# Mutating a nanobody against a Prevotellaceae lipoprotein

The starting design was a 113-residue nanobody that lay across several strands of a Prevotellaceae lipoprotein and reached a short acidic helix.

Target sequence: MKKLLMILTCCMTLALTACHQDNDDYITLATIQLDGGSDVTIERVQAMAHITNLNTKHVVSTADFTGDQVQIELLRGAYQVSIEGVLSYTDQTGNKHIRSFRAVSDYVELVGTGTSKATINIIYLD

Starting nanobody: QVQLVESGGGLVQPGRSLRLSCAASGYDKLFRFLAWYRQAPGKQRELVASISRRGNADYADSVKGRFTISRDNGKNTVYLQMNSLKPEDTAVYYCNVVNQSYWGQGTQVTVSS

This is the structural model for those sequences.
Amino acid sequence: MKKLLMILTCCMTLALTACHQDNDDYITLATIQLDGGSDVTIERVQAMAHITNLNTKHVVSTADFTGDQVQIELLRGAYQVSIEGVLSYTDQTGNKHIRSFRAVSDYVELVGTGTSKATINIIYLD
Amino acid sequence: QVQLVESGGGLVQPGRSLRLSCAASGYDKLFRFLAWYRQAPGKQRELVASISRRGNADYADSVKGRFTISRDNGKNTVYLQMNSLKPEDTAVYYCNVVNQSYWGQGTQVTVSS
């Protein structure tokens, strides 16, 4: 009777808590950072990031860059990241440049509890 | 539209502490992640700390062990306790509700001897 009551109470509590989770236990805050090289200060990015889960094939897209970074909520997992667009930077002499670019990684692990980070090298298209 | 109001910045000596606050409003929902960012002069804005609505916190390596992020879910308010401040922590500090491209004015933190 005690063991059955404990099991029932535990199942109801676990079921209510587990069933009403909003994926928080499986969600990471991913930071995806562009790397333009040591002598480049990226100032603005106008680009679209396509972030493909390698297991589910689900694609999440975002353009909400803050400087050379974007933050996006993702399921923890392995991803392919593809970014294309236009960026501006200042070189070492203080001259400003606007260039078309892409940044692609075929495999990144975004599995951190809380936040995850991936850095992707820029390739200029012009 | 989300509104972000940062406060608590100031001028302090190295080794001292500050506590930043940020109220996030404009939606009547509990945001999944709240975060602090900072931007030093001549540098890009960087993520400093994030916290999930369950209280799971994460930190940039440069502040780990010195800064503590916390949140009050009833107020959609995020805090940053900054201990053992160093001159390299000098920056404008911003909060954000992740995936939000709108930024407030921030709060200036200056650590100088």
């Amino acid at each position: 009777m005690k063991k059955l009551l404990m099991i029932l109470t535990c199942c109801m509590t676990l079921a209510l808590t587990a069933c009403h989770q909003d994926n928080d236990d499986y969600i990471t805050l991913a930071t995806i950072q562009l790397d333009g090289g040591s002598d480049v200060t990226i100032e603005r990015v106008q680009a679209m990031a396509h972030i493909t889960n390698l297991n589910t094939k689900h694609v999440v897209s975002t353009a909400d860059f803050t400087g050379d970074q974007v933050q996006i909520e993702l399921l923890r997992g392995a991803y392919q990241v593809s970014i294309e667009g236009v960026l501006s930077y200042t070189d070492q002499t203080g001259n400003k440049h606007i260039r078309s670019f892409r940044a692609v990684s075929d495999y990144v692990e975004l599995v951190g509890t809380g936040t995850s980070k991936a850095t992707i090298n820029i390739i200029y298209l012009d | 539209q989300v509104q972000l109001v940062e406060s608590g910045g100031g001028l302090v000596q190295p080794g001292r502490s500050l506590r930043l606050s940020c109220a996030a409003s404009g939606y009547d929902k509990l945001f999944r992640f709240l975060a602090w960012y900072r931007q030093a002069p001549g540098k890009q804005r960087e993520l400093v700390a994030s916290i999930s609505r369950r209280g799971n916190a994460d930190y940039a390596d440069s502040v780990k062990g010195r800064f503590t992020i916390s949140r009050d879910n009833g107020k959609n308010t995020v805090y940053l306790q900054m201990n053992s401040l160093k001159p390299e922590d000098t920056a404008v500090y911003y909060c954000n509700v992740v995936n939000q491209s709108y930024w407030g004015q921030g709060t200036q933190v200056t650590v100088s001897s």

All structures and binding outcomes here were computed, not measured. Numbering runs sequentially along each chain and follows no antibody scheme.

In the binder's first loop, CDR1, R32 formed salt bridges with target D24 and E73, while F33 rested against target I27, T28, L29, E73 and G114. In CDR2, R53 paired with target D22 and D24, R54 paired with target D25, and D58 lay against target T115. V98 in CDR3 covered target L29 and Q71, and framework Y37 hydrogen-bonded to that same glutamine.

## N to E at position 56, N to G at position 99

This mutant was predicted to boost binding greatly and became the best design so far. Binder N56 had only grazed target T113, whereas the longer glutamate settled against G114. In CDR3, glycine shed the asparagine's faint contacts with target Q71, I72 and E73. Framework Q44 also gained a hydrogen bond to the backbone of target F65. Either mutation could have driven the gain.

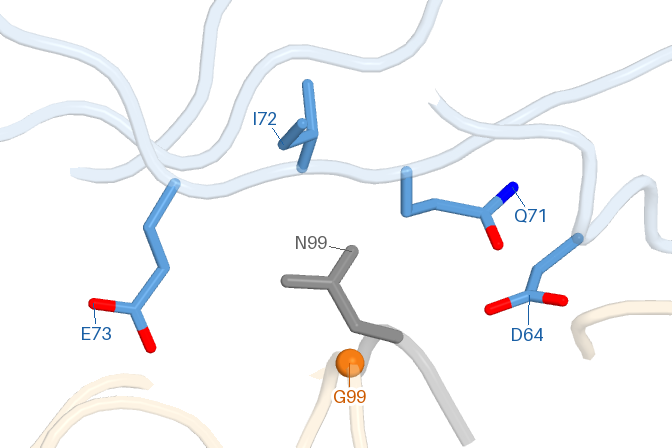
N to G at position 99 near target D64, Q71, I72 and E73, with the old side chain gray, the new orange and target residues blue. Only one of the repeated predictions is pictured each time, with dashes for its possible hydrogen bonds; only those that persist from model to model count as bonds in the text.

## S to N at position 50, Q to K at position 100

The pair was predicted to diminish binding and was dropped. Asparagine in CDR2 sat closer against target L29 than serine had, and neither residue at binder position 100 made steady contact. Framework Q44 and R45 lost hydrogen bonds to the target backbone, which may have outweighed the added packing.

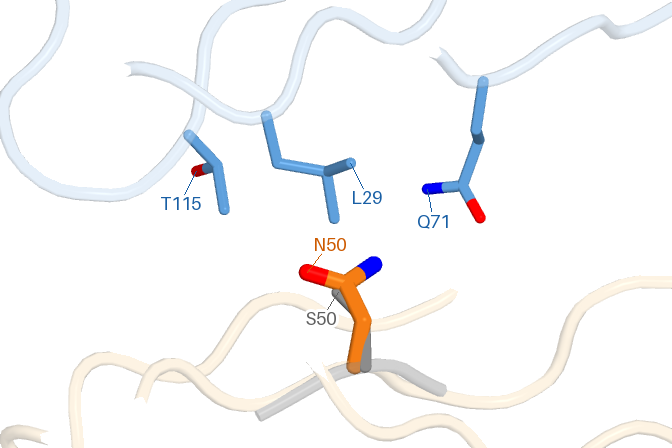
S to N at position 50 near target L29, Q71 and T115.

## R to I at position 32, D to L at position 58

Diminished binding was predicted, and neither mutation was kept. The nanobody adopted another pose, with I32 against target M48 and L58 against target R44, Q46 and I98. Isoleucine could not replace the arginine's salt bridges, which may have helped fix the original orientation.

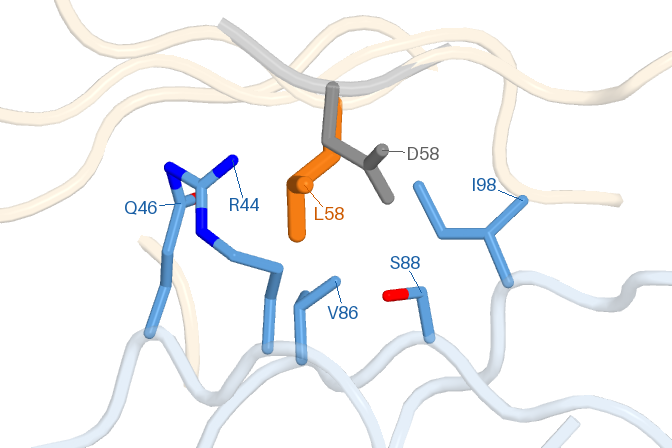
D to L at position 58 near target R44, Q46 and I98, with the old binder superposed on the new pose.

## R to K at position 53, R to S at position 54, D to E at position 58

These mutations were predicted to diminish binding sharply and were discarded. No reliable pose emerged. The arginines had paired with target D24 and D25, so weaker charge pairing with the helix was a plausible cause, though no single mutation could be blamed.

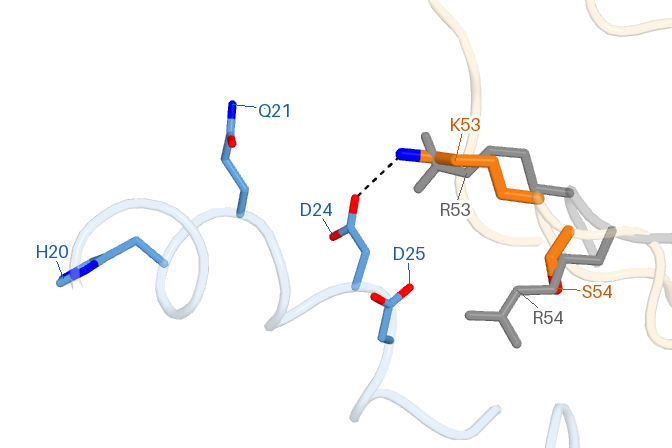
R to K at position 53 and R to S at position 54 near target D24 and D25.

## F to W at position 33, R to Q at position 54

The prediction was for greatly diminished binding, leaving the best design so far unchanged. The mutant could not be placed with confidence. Tryptophan may have been too bulky for the phenylalanine's site by target L29, and neutral glutamine could not form a salt bridge with target D25.

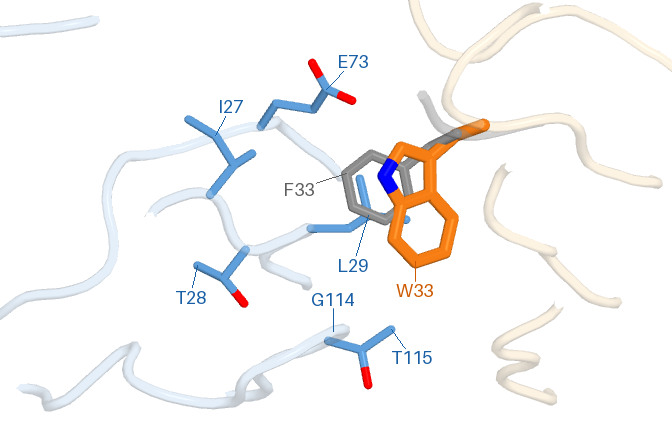
F to W at position 33 near target I27, T28, L29 and E73.

## E to D at position 56, G to S at position 99

Predicted to diminish binding, this mutant was set aside. The shorter aspartate only brushed target T113 and G114, suggesting that charge could not substitute for reach, and serine found no stable partner. Binder Y37 gained a hydrogen bond to target Q71, but binder Q44 lost its bonds to the backbone of target V45 and F65.

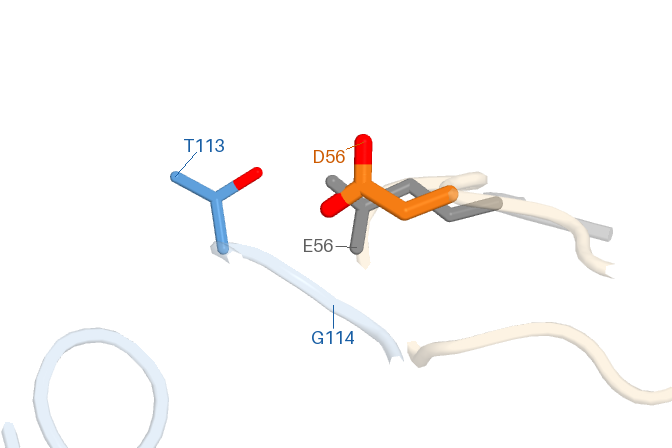
E to D at position 56 near target T113 and G114.

## L to S at position 30, S to N at position 50, V to P at position 98

Together these were predicted to boost binding, and all three were carried forward. Binder position 30 still made no steady contact, N50 pressed against target L29, and proline kept valine's contacts with target L29 and Q71, perhaps while stiffening CDR3. Binder Y37 gained a hydrogen bond to target Q71, and binder R45 and E56 gained packing against target T66 and T113, respectively. N50 had also appeared in a losing mutant, so its own contribution was unclear.

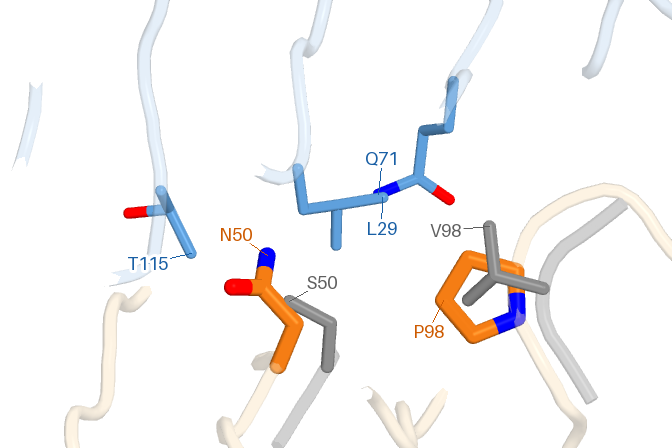
V to P at position 98 and S to N at position 50 near target L29, Q71 and T115.

## F to Y at position 33, D to L at position 58

This combination was predicted to diminish binding severely and went no further. It gave no dependable pose. Tyrosine added a hydroxyl to a closely surrounded ring, while leucine removed the charge that had by then paired binder D58 with target K117. Either might have hurt.

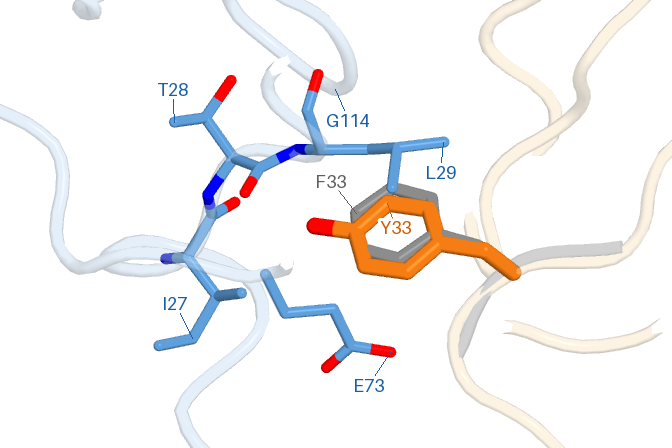
F to Y at position 33 near target I27, L29 and G114, with the mutant superposed on the earlier pose.

## F to Y at position 33, R to H at position 54

Binding was predicted to diminish greatly, so both were dropped. Tyrosine hydrogen-bonded to the backbone of target L29 and G114 but gave up packing against I27 and T28. Histidine traded the salt bridge with target D25 for a hydrogen bond to D24, and binder E56 lost its packing. The new hydrogen bonds apparently did not repay these losses.

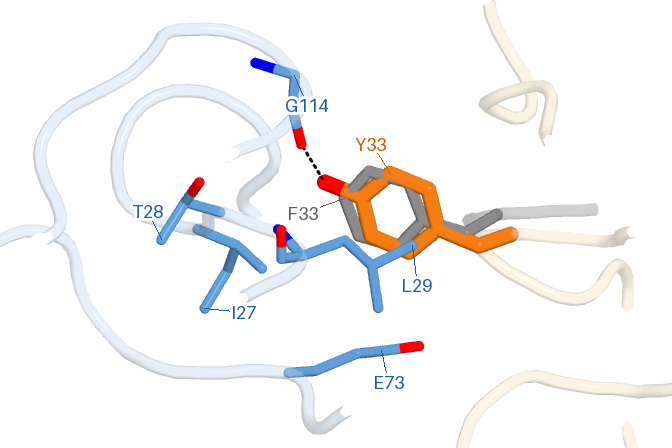
F to Y at position 33 near target I27, T28, L29, E73 and G114.

## E to N at position 56, G to N at position 99

Restoring both starting asparagines was predicted to diminish binding, and E56 and G99 stayed. Binder N56 still lay against target T113 and G114, and N99 added packing with target I72. The contacts did not explain the decline.

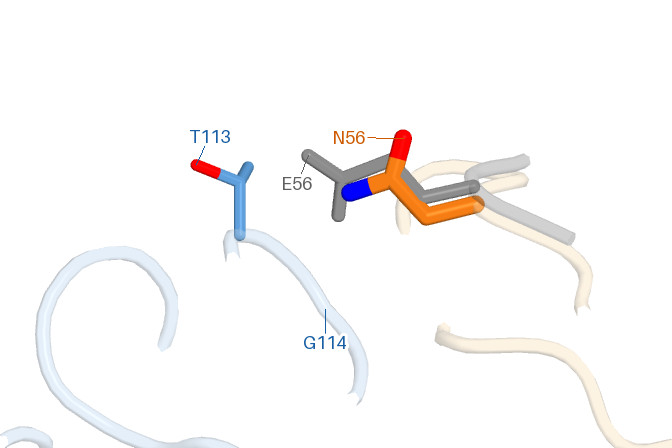
E to N at position 56 near target T113 and G114.

## R to H at position 32, F to P at position 33

These CDR1 mutations were predicted to diminish binding steeply and were rejected. The pose changed, leaving H32 without a steady partner and P33 against target Q46. Removing the salt bridges and the aromatic packing together probably cost the loop its anchor.

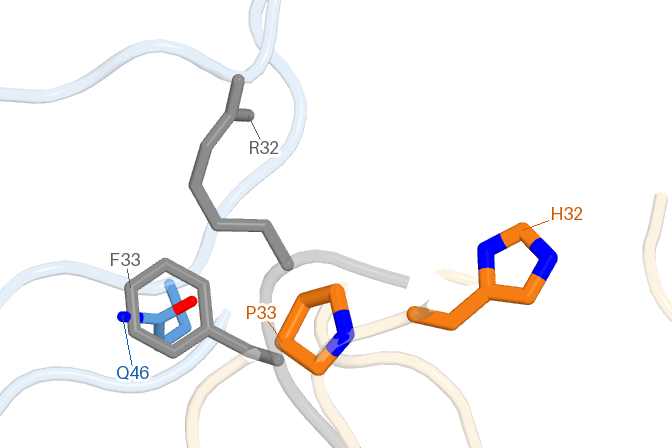
R to H at position 32 and F to P at position 33 near target Q46, with the old binder superposed on the new pose.

## R to N at position 54, D to W at position 58

Greatly diminished binding was predicted, and the mutant was discarded. No trustworthy pose was found. The neutral replacements could not preserve the salt bridges with target D25 and K117, and tryptophan may also have crowded target T115.

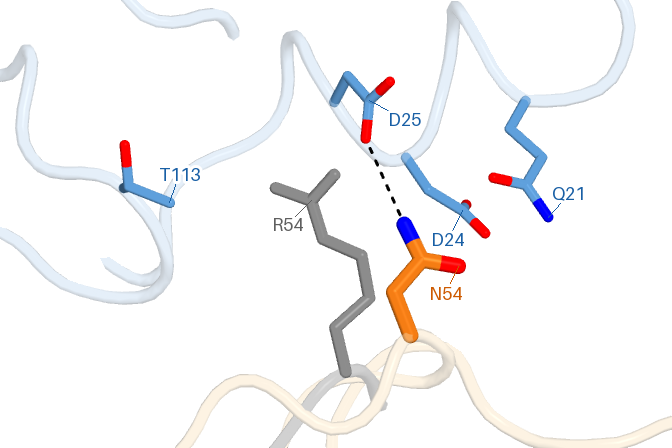
R to N at position 54 near target D24 and D25.

## R to I at position 32, F to Y at position 33

This pair was predicted to diminish binding sharply and was not retained. Its placement was uncertain. Isoleucine offered no charge to target D24 and E73, and tyrosine may have disturbed the ring's fit beside them.

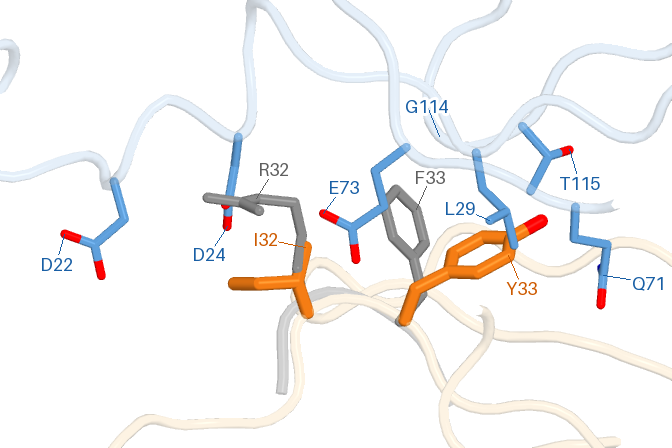
R to I at position 32 and F to Y at position 33 near target D24, L29 and E73, with the mutant superposed on the earlier pose.

## R to I at position 32, R to P at position 54

Replacing both arginines was predicted to diminish binding greatly, so they stayed. The mutant had no convincing pose, plausibly because it lacked their salt bridges to target D24, D25 and E73. Proline may also have distorted CDR2.

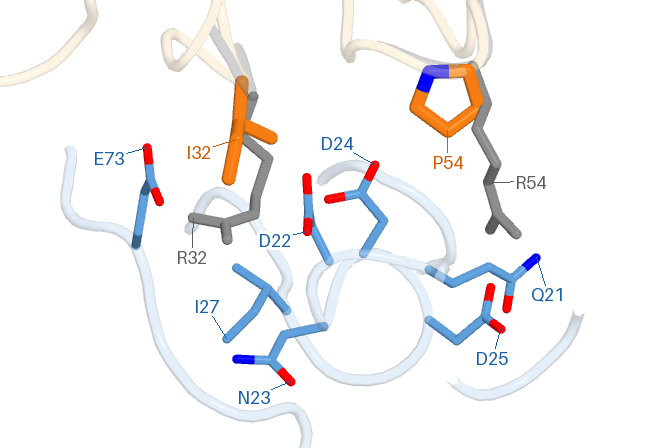
R to I at position 32 and R to P at position 54 near target D24, D25 and E73, with the mutant superposed on the earlier pose.

## R to N at position 32, R to E at position 54, D to N at position 58

The trio was predicted to diminish binding severely and was abandoned. No reliable complex resulted. All three original residues had formed salt bridges, and glutamate would probably have been repelled by target D25.

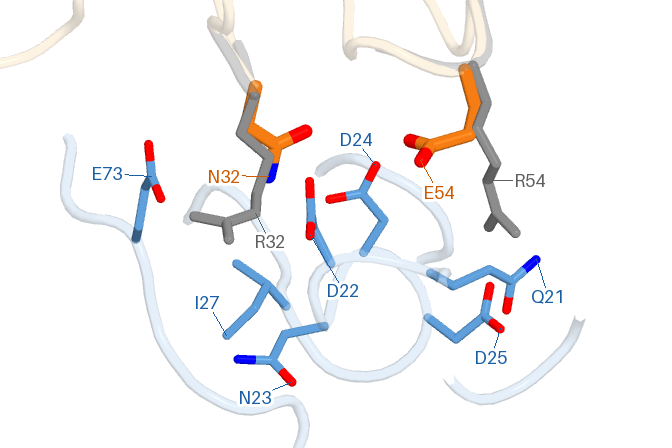
R to N at position 32 and R to E at position 54 near target D24, D25 and E73, with the mutant superposed on the earlier pose.

## E to G at position 56, P to V at position 98, Q to S at position 100

Predicted to diminish binding greatly, this mutant was also dropped. Its pose was uncertain even with the arginines intact. Glycine removed the side chain lying against target T113 and G114, and losing proline may have loosened CDR3 over target L29 and Q71.

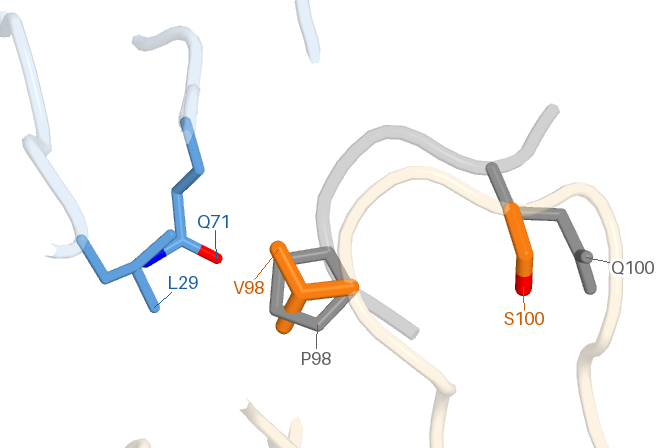
P to V at position 98 and Q to S at position 100, shown with target L29 and Q71.

## N to S at position 50, E to N at position 56, G to S at position 99

These were predicted to diminish binding steeply, and none was kept. Binder S50 only skimmed target L29, N56 only skimmed target T113 and G114, and D58 lost its salt bridge with target K117. Several small losses across CDR2 may have added up.

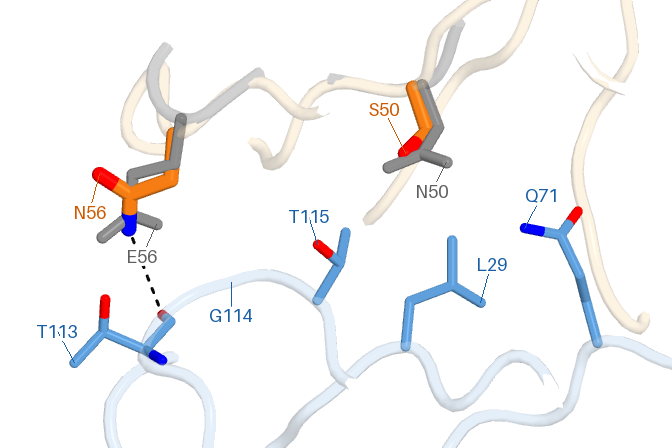
N to S at position 50 and E to N at position 56 near target L29, T113 and G114.

## Q to K at position 100, S to G at position 101

This CDR3 pair was predicted to boost binding and became the best design so far. Lysine lightly touched target E73, where glutamine had made no steady contact, while position 101 remained without a partner. Binder N50 gained a hydrogen bond to target Q71. Charge attraction or a more pliable loop might have helped, but K100 had also appeared in a losing mutant and could not be credited alone.

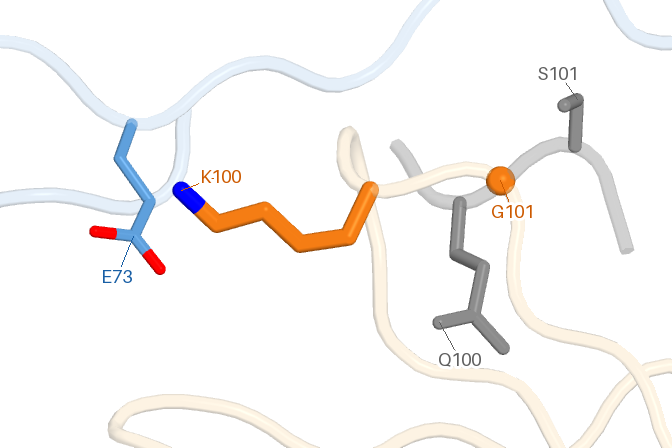
Q to K at position 100 and S to G at position 101, shown with target E73.

## The final design and what the target wanted

That last mutant was the best overall. Its differences from the start (S30, N50, E56, P98, G99, K100 and G101) were together predicted to boost binding greatly.

Final nanobody: QVQLVESGGGLVQPGRSLRLSCAASGYDKSFRFLAWYRQAPGKQRELVANISRRGEADYADSVKGRFTISRDNGKNTVYLQMNSLKPEDTAVYYCNVPGKGYWGQGTQVTVSS

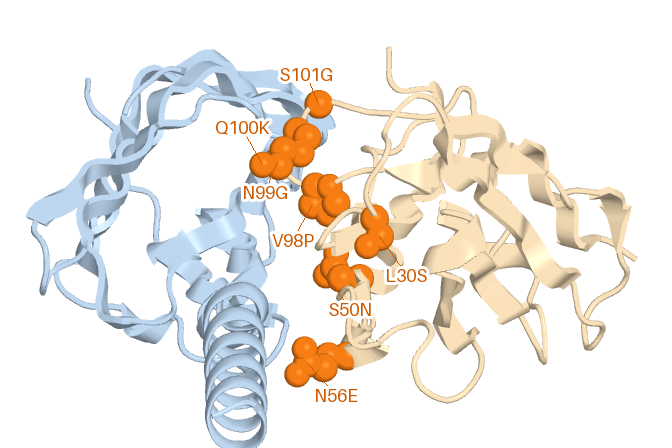
The whole final complex, with the target pale blue, the binder pale orange and side chains that differ from the start as orange spheres.

Because mutations always came in groups, preferences at single positions remained inferences. The predictions favored arginines at binder positions 32, 53 and 54, facing target D24, D25 and E73, and phenylalanine at 33 over target I27 to L29. Around that core, they favored binder N50 and P98 against target L29 and Q71, with Y37 supplying another hydrogen bond. They also favored a glutamate at 56 long enough to reach target T113 and G114, aspartate at 58 beside target T115, and glycine at 99. They argued against neutralizing or reversing the arginines' charge, enlarging or removing the ring at 33, and putting a hydrophobic side chain at 58.